# Side-chain changes at an antibody interface with a SpoVG family protein

The target was a SpoVG family protein from Clostridium tyrobutyricum, and the binder was an antibody Fv.

Target sequence: MEISNIRIVKRQPVGDRPSKLLAFASVIIDGGIAIHDIRIIRGDKELFLAFPIRVRKNGTRADIVHPINTETRNLLTKAIIDKFREETNEEIASSSGVTSE

Starting design: VH: QVQLQESGPGLVKPSETLSLTCAVSGYSISGFPLVGWIRQPPGKGLEWIGSINKKRETYYNPSLKSRVTISVDTSKNQFSLKLSSVTAADTAVYYCAGRSKEEGVFSNWGQGTLVTVSS VL: QSVLTQPPSVSAAPGQKVTISCSGSSSNIGRYLVSWYQQLPGTAPKLLIYDNIIRASGIPDRFSGSKSGTSATLGITGLQTGDEADYYCGTSDDSIPLVFGGGTKLEIK

Backbone model:
């Protein structure tokens, strides 16, 4: 399985409510299928992915698209999280010890 | 700081209507996409009774649907359960709960109230 | 009984690890997201895990969730005596918006 064209869209803050949602990701699978709105979630010590879901008015929550085996889940997780960490490491270094004022 | 608290009679006679109210404090009931009721017979598991959304559309467990009514009073920040024609099988701890927008599942629960159906 | 099957009980020593299974079908776990709840004796259920793997606010990382096919698993590591409780899985089914597993009693020995 070939994963390409990983794009990270960082979440803009909305109000002052804390959120574990850090970013959205998009990928292309085998050069032919695009997946959008993969969520990058902050865990206590690890980042992980939440795949696109549909929420209905009766409260049901169903996957729209998701990995159905561990090998696929691990490939997607590694590819997307590595890309996110690369972009975030530059921003973390910029923001962790420096204030604009 | 969000609190849900069940209230109502702890004893109901067979064939009568079980009626409970959930008072919500520290949060607007309108902030929950769904609120609802779950019950637990003594020593047994959890059973979803039903839910009601912001538009007052109701969703009920098919096994109970003909006997259940859930309603909301936003002015009192409360919602309620009525279960008609009760039998001993309806003896349970009744929980009210709210489904948060972020988590999408029942994340806020009342402490529960035991309702016994006995003559 | 419930369409979601859990073992009635599991036990382990303090500091060890356990897993609690929740077996369903293509009409529930295979299609819908799973949540896990902890119920300490005499208390209301408390949300542990939602959307298969996401810990609720304030839940320590010793608790983890996973899903494969039509089964879900709750993992608990570094077991503490305060973890002694009943544990429930929950999800949607094609016929009912919310169904719970039968529950698993965790004993710490």
């Amino acid at each position: 399985m070939e994963i390409s064209n990983i794009r990270i869209v960082k979440r803009q803050p909305v109000g002052d409510r804390p959120s574990k949602l850090l970013a959205f990701a998009s990928v292309i699978i085998d050069g032919g299928i695009a997946i959008h709105d993969i969520r990058i979630i902050r865990g206590d010590k690890e980042l992980f992915l939440a795949f696109p879901i549909r929420v209905r008015k009766n409260g049901t929550r169903a996957d729209i698209v998701h990995p159905i085996n561990t090998e696929t889940r691990n490939l997607l997780t590694k590819a997307i999280i590595d890309k996110f960490r690369e972009e975030t490491n530059e921003e973390i270094a910029s923001s962790s010890g420096v204030t604009s004022e | 700081q969000v609190q849900l608290q069940e209230s109502g009679p702890g004893l109901v006679k067979p064939s009568e209507t079980l009626s409970l109210t959930c008072a919500v404090s520290g949060y607007s009931i309108s902030g929950f996409p769904l609120v609802g009721w779950i019950r637990q017979p003594p020593g047994k598991g959890l059973e979803w009774i039903g839910s009601i959304n912001k538009k007052r559309e109701t969703y009920y467990n098919p096994s109970l649907k003909s006997r259940v009514t859930i309603s909301v009073d936003t002015s009192k920040n409360q919602f309620s359960l009525k279960l008609s024609s009760v039998t001993a099988a309806d003896t349970a701890v009744y929980y009210c709960a709210g489904r948060s927008k972020e988590e999408g599942v029942f994340s806020n629960w009342g402490q529960g109230t035991l309702v016994t159906v006995s003559s | 009984q419930s369409v979601l099957t859990q073992p009635p009980s599991v036990s382990a020593a303090p500091g060890q690890k356990v897993t609690i299974s929740c077996s369903g079908s293509s009409s529930n776990i295979g299609r819908y997201l799973v949540s896990w709840y902890q119920q300490l004796p005499g208390t209301a259920p408390k949300l542990l895990i939602y959307d298969n793997i996401i810990r609720a606010s304030g839940i320590p990382d010793r608790f983890s969730g996973s899903k494969s096919g039509t089964s879900a698993t709750l993992g608990i590591t570094g077991l503490q005596t305060g973890d002694e409780a009943d544990y429930y899985c929950g999800t949607s089914d094609d016929s009912i918006p919310l169904v719970f597993g039968g529950g698993t009693k965790l004993e710490i020995k």

The site centred on the target's strands and connecting loop from Ile53 to Asp63, and extended across Phe48 towards the loops carrying Lys20 and Asp44. Antibody residues are marked HC (heavy chain) or LC (light chain) and numbered sequentially along each chain. All structures and effects on binding were computed rather than measured, each verdict reflecting how a predicted interface was rated. Every variant was built on the best design up to that point, called the working design.

## The loops around target residues 57 to 62

The first variant combined HC Gly104Arg with LC Asp51Glu. The glycine had grazed target Gly59 and Arg61, while the aspartate had formed a salt bridge with that arginine. Our model estimated that the pair diminished binding, and it was discarded. The complex could not be placed reliably. A new positive charge near target Arg61, or a longer acid in the salt bridge, may have been responsible.

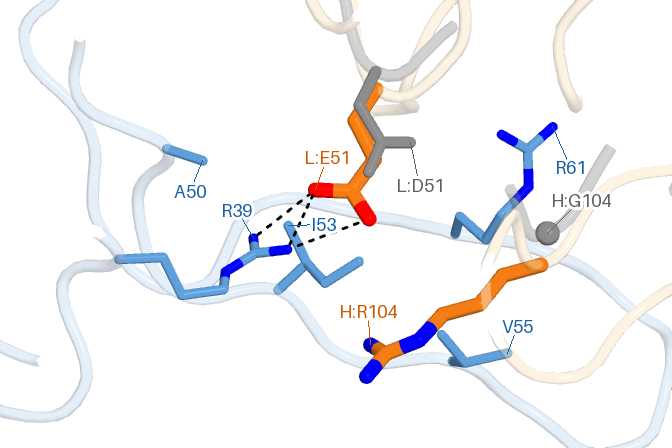
LC Asp51Glu and HC Gly104Arg near target Arg39, Ile53 and Arg61, with old side chains in gray, new ones in orange and target residues in blue. These views use one predicted model apiece and draw its polar contacts as dashes; the description keeps to bonds found in a majority of the models.

HC Glu103Gln was next paired with LC Leu33Trp. The glutamate had only brushed target Arg61, whereas the leucine had rested against target Ile53 and Arg61 and shared a backbone hydrogen bond with the latter. The predicted verdict was a large loss. No dependable binding geometry emerged. Tryptophan may have been too bulky where the two backbones met, although removal of the acid could also have contributed.

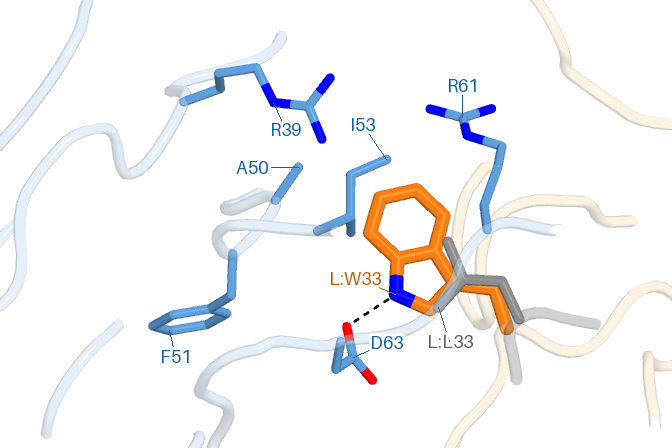
LC Leu33Trp beside target Ile53, Arg61 and Asp63.

Another variant joined HC Arg99Ser to LC Ser57Gly. The arginine had lain against target Gly59 and hydrogen-bonded to its backbone, and the serine had made marginal contact with target Lys20. Judged against the working design, the computed effect on binding was neutral, and neither change was kept. HC Ser99 had no persistent partner, LC Gly57 still grazed target Lys20, and LC Arg55 lost its backbone hydrogen bond to that lysine. The contacts did not explain why these losses were tolerated.

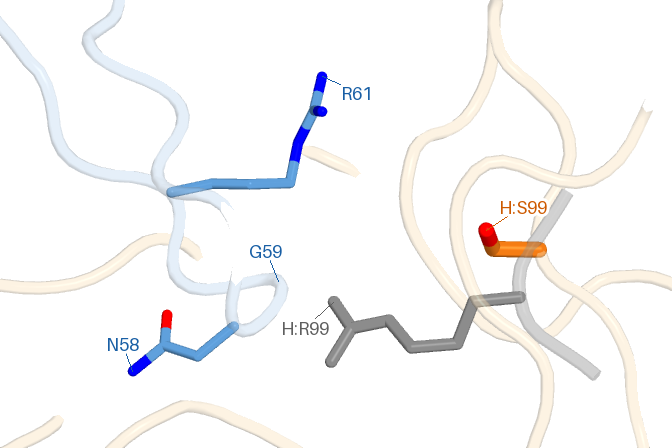
HC Arg99Ser near target Asn58, Gly59 and Arg61.

LC Tyr32Trp enlarged a CDR-L1 ring that had covered target Thr60 and Ala62. This variant was predicted to be detrimental. Its placement on the target was uncertain, but the broader indole may have fitted this stretch of strand less well than tyrosine.

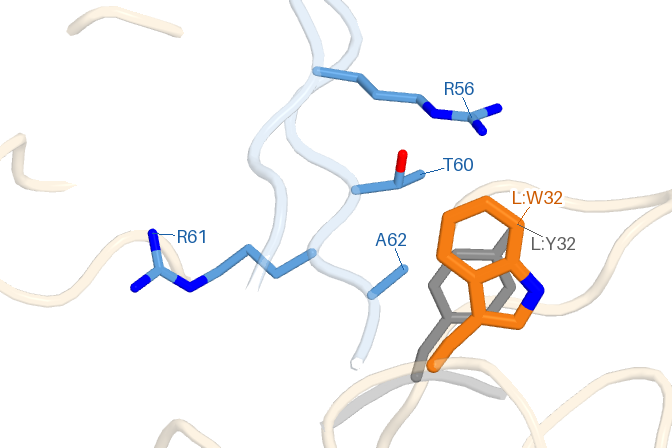
LC Tyr32Trp with target Arg56, Thr60, Arg61 and Ala62.

HC Asn53Gln lengthened a CDR-H2 amide that had just reached target Lys57. The model estimated that binding was essentially unchanged, so the starting design remained in use. Glutamine made similarly faint contact, and HC Lys55 no longer lay close to the like charge of target Lys57. The amide probably sat too peripherally for its length to matter.

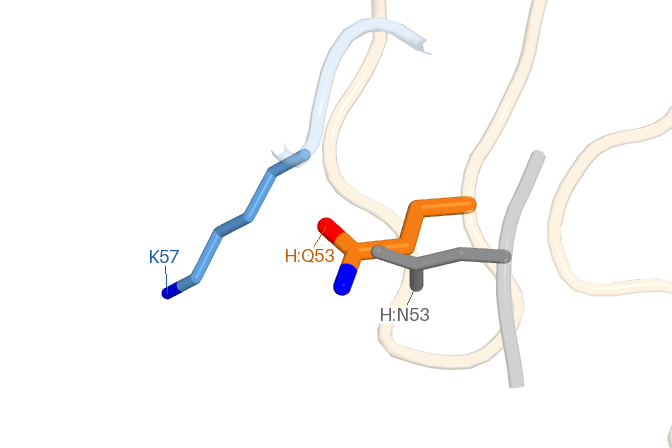
HC Asn53Gln next to target Lys57.

HC Arg99Glu reversed the charge of the CDR-H3 residue that had bonded to the backbone of target Gly59. The computed verdict was a loss. The prediction did not settle on a trustworthy complex. Glutamate cannot donate a hydrogen bond to a backbone carbonyl, but since serine had been tolerated in a paired variant, loss of that bond was probably not the whole explanation.

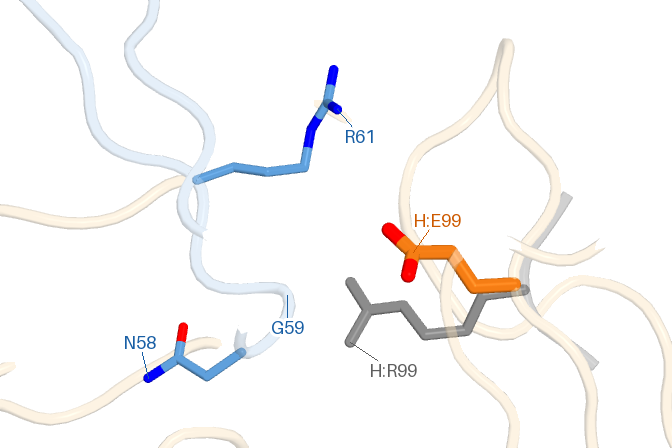
HC Arg99Glu near target Asn58, Gly59 and Arg61.

HC Leu34Val and LC Tyr32Phe each trimmed a side chain. The leucine had skimmed target Lys57, Asn58 and Gly59, and the tyrosine had lain over target Thr60 and Ala62. Relative to the working design, the predicted effect was a reduction in binding. New contacts could not be assigned with confidence. Together with the tryptophan result, this suggested a preference for tyrosine at LC position 32, though the heavy-chain change could equally have caused this loss.

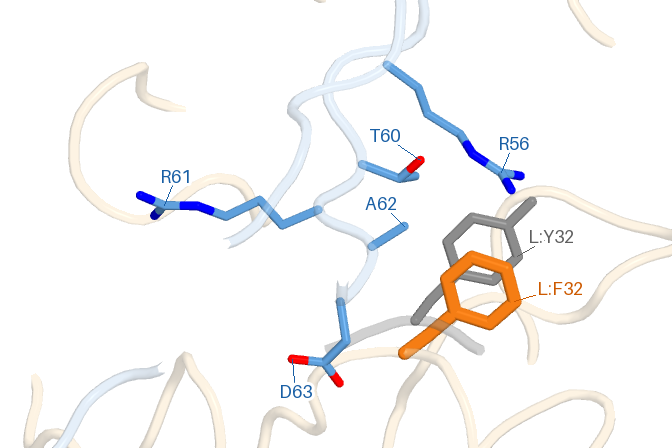
LC Tyr32Phe beside target Thr60, Arg61 and Ala62.

HC Lys55Asp reversed a CDR-H2 charge that had sat close to target Lys57. The change was scored as beneficial to predicted binding and entered the working design. Aspartate formed a salt bridge with target Lys57, so the gain most likely came from turning a repulsion into an attraction.

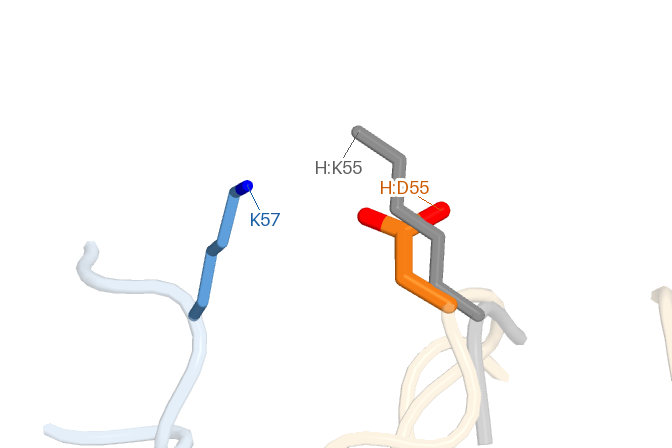
HC Lys55Asp next to target Lys57.

## CDR-L2 and the adjoining CDR-L1 contact

LC Ser57Gly was then tested alone, removing a side chain at the fringe of target Lys20. Our model estimated that it weakened binding, and serine was retained. Glycine held no stable contact with the target. Losing so faint a contact hardly explained the result, although added loop flexibility might have played a part.

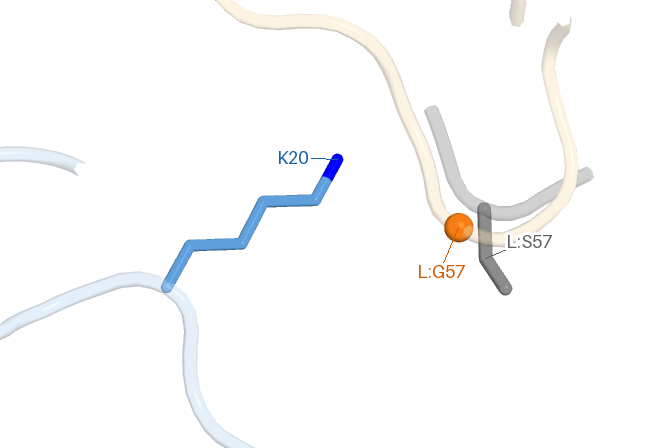
LC Ser57Gly near target Lys20.

LC Leu33Asn was combined with LC Arg55Gly. The leucine had contacted target Ile53 and Arg61, while the arginine had made a backbone hydrogen bond to target Lys20 and a salt bridge with target Asp44. The predicted verdict was a gain, and both changes were carried forward. LC Asn33 preserved the backbone pairing with target Arg61, lay against target Arg61 and Ala62, and hydrogen-bonded to both the backbone and side chain of target Asp63. LC Gly55 only grazed target Lys20.

Elsewhere, HC Glu102 gained a salt bridge with target Arg11 and a hydrogen bond to target Ser19, and LC Asp51 gained a salt bridge with target Arg39. Target Asp63 lost its bonds to LC Arg31 and LC Lys67, and LC Tyr32 withdrew from target Ala62. The small amide plausibly suited the polar groups of the strand, while removing the arginine may have let the antibody settle nearer the target's basic residues. Neither change could be credited alone.

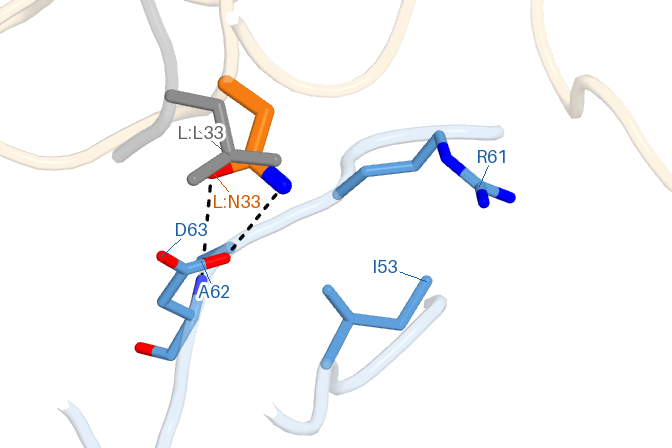
LC Leu33Asn with target Ile53, Arg61, Ala62 and Asp63.

LC Asp51Thr replaced the acid that now bridged target Arg39 and Arg61 and leaned on target Ile53. Against the working design, the modelled effect on binding was a large reduction. Threonine hydrogen-bonded to target Arg61, but the salt bridges were gone and LC Asn33 lost its packing against target Ala62. A neutral hydroxyl apparently could not substitute for a carboxylate between these arginines.

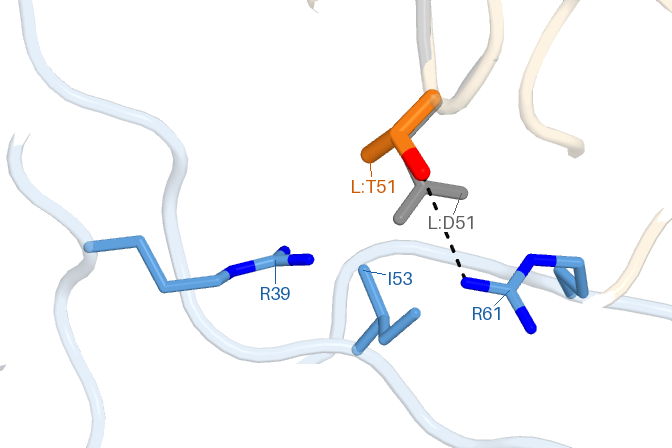
LC Asp51Thr among target Arg39, Ile53 and Arg61.

LC Ile53Ser was paired with the reversion LC Gly55Arg. The isoleucine had sat against target Phe48 and Ala50, and the glycine had scarcely reached target Lys20. The variant was predicted to be strongly detrimental. Serine found no lasting contact, while arginine recovered the backbone hydrogen bond to target Lys20. LC Ile54 regained target Phe48 and LC Asp61 paired with target Lys45, but HC Glu102 lost target Arg11 and Ser19, and LC Asp51 lost target Arg39. These lost contacts had appeared when LC Arg55 was removed, which hinted that they depended on that position. The missing hydrophobic contact was another likely cost, and the two could not be separated.

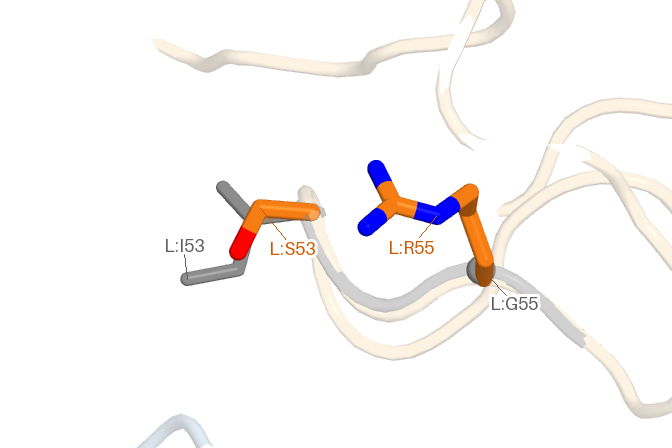
LC Ile53Ser and LC Gly55Arg, with the old binder superimposed on the new pose.

## CDR-H3 and the light-chain rim

HC Val105Leu extended a side chain that had lightly touched target Arg61. The model estimated no appreciable change in binding, and valine was kept. Leucine settled against target Gly59, while HC Arg99 lost its contacts there and approached the like charge of target Arg61. HC Glu102 gained a backbone hydrogen bond to target Arg61. These gains and losses may have roughly cancelled.

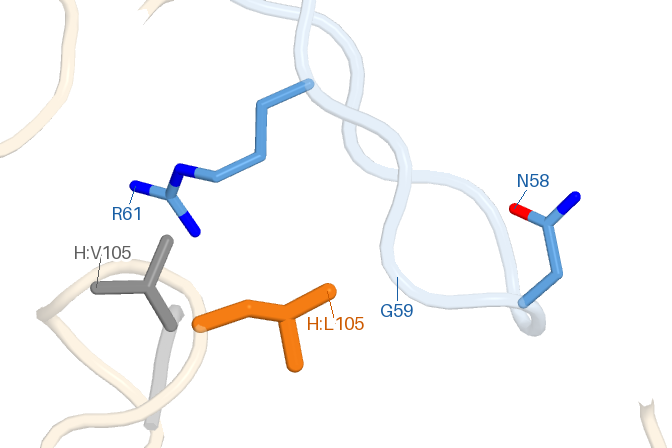
HC Val105Leu near target Asn58, Gly59 and Arg61.

LC Arg31Gln removed a charge from a residue in glancing contact with target Ala62. The computed verdict was neutral, and the change was not adopted. Glutamine touched target Ala62 just as lightly, suggesting that this side chain contributed little.

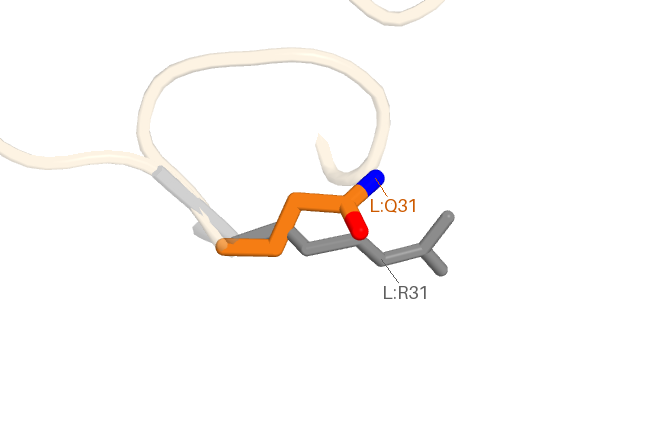
Close-up of LC Arg31Gln.

HC Arg99Ser was now made alone, again at the residue that had rested on target Gly59 and bonded to its backbone. Compared with the working design, the predicted effect was a large reduction in binding. Serine made no sustained contact, and the antibody adopted a different pose. The arginine may have become a more important anchor in the rearranged interface, although the earlier neutral variant had also differed in carrying LC Ser57Gly.

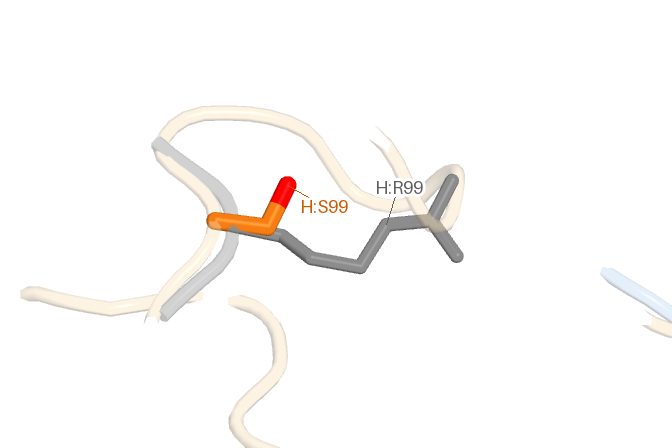
HC Arg99Ser, with the old binder superimposed on the new pose.

LC Ser57Gly was also revisited, the serine by now lying at the edge of target Arg17 and Pro18. The variant was predicted to be beneficial and became the working design. Glycine only brushed target Pro18, so its own contacts did not account for the gain. Because the same change had been unfavorable beside target Lys20, its value probably depended on how the surrounding loop met the target.

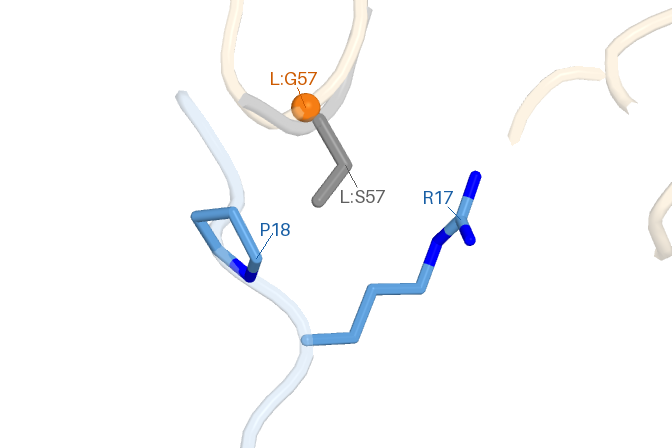
LC Ser57Gly beside target Arg17 and Pro18.

## The assembled interface

The best design carried HC Lys55Asp, LC Leu33Asn, LC Arg55Gly and LC Ser57Gly. Its predicted binding was far better than that of the starting design, and its interface was modelled with confidence.

Final design: VH: QVQLQESGPGLVKPSETLSLTCAVSGYSISGFPLVGWIRQPPGKGLEWIGSINKDRETYYNPSLKSRVTISVDTSKNQFSLKLSSVTAADTAVYYCAGRSKEEGVFSNWGQGTLVTVSS VL: QSVLTQPPSVSAAPGQKVTISCSGSSSNIGRYNVSWYQQLPGTAPKLLIYDNIIGAGGIPDRFSGSKSGTSATLGITGLQTGDEADYYCGTSDDSIPLVFGGGTKLEIK

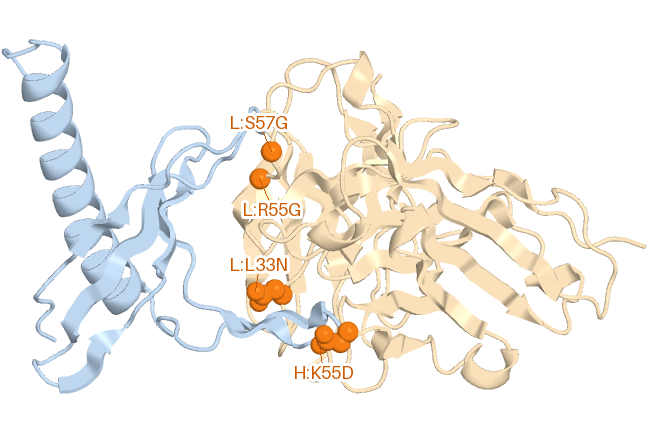
The whole final complex, with the target in pale blue, the binder in pale orange and side chains that differ from the start as orange spheres.

The predictions favored acidic side chains opposite the target's basic residues. The clearest cases were HC Asp55 facing target Lys57 and LC Asp51 between target Arg39 and Arg61, each supported by a single change. The final model also paired HC Glu102 with target Arg11, HC Glu103 with target Arg17, and LC Asp61 with target Lys20 and Arg42.

Along target residues 59 to 63, the favored arrangement was arginine at HC 99 to bond with the backbone, tyrosine at LC 32 over target Thr60, and a small amide at LC 33 to reach target Asp63. Hydrophobic LC Ile53 and LC Ile54 covered the patch formed by target Ile41, Phe48 and Ala50. Glycine was favored at LC 55, and at LC 57 only in the rearranged interface, although the evidence for LC 33, 53 and 55 came entirely from paired changes.

The predictions argued against placing lysine opposite target Lys57, neutralizing LC Asp51, shortening HC Arg99 in the final arrangement, or introducing tryptophan where CDR-L1 met the target strand.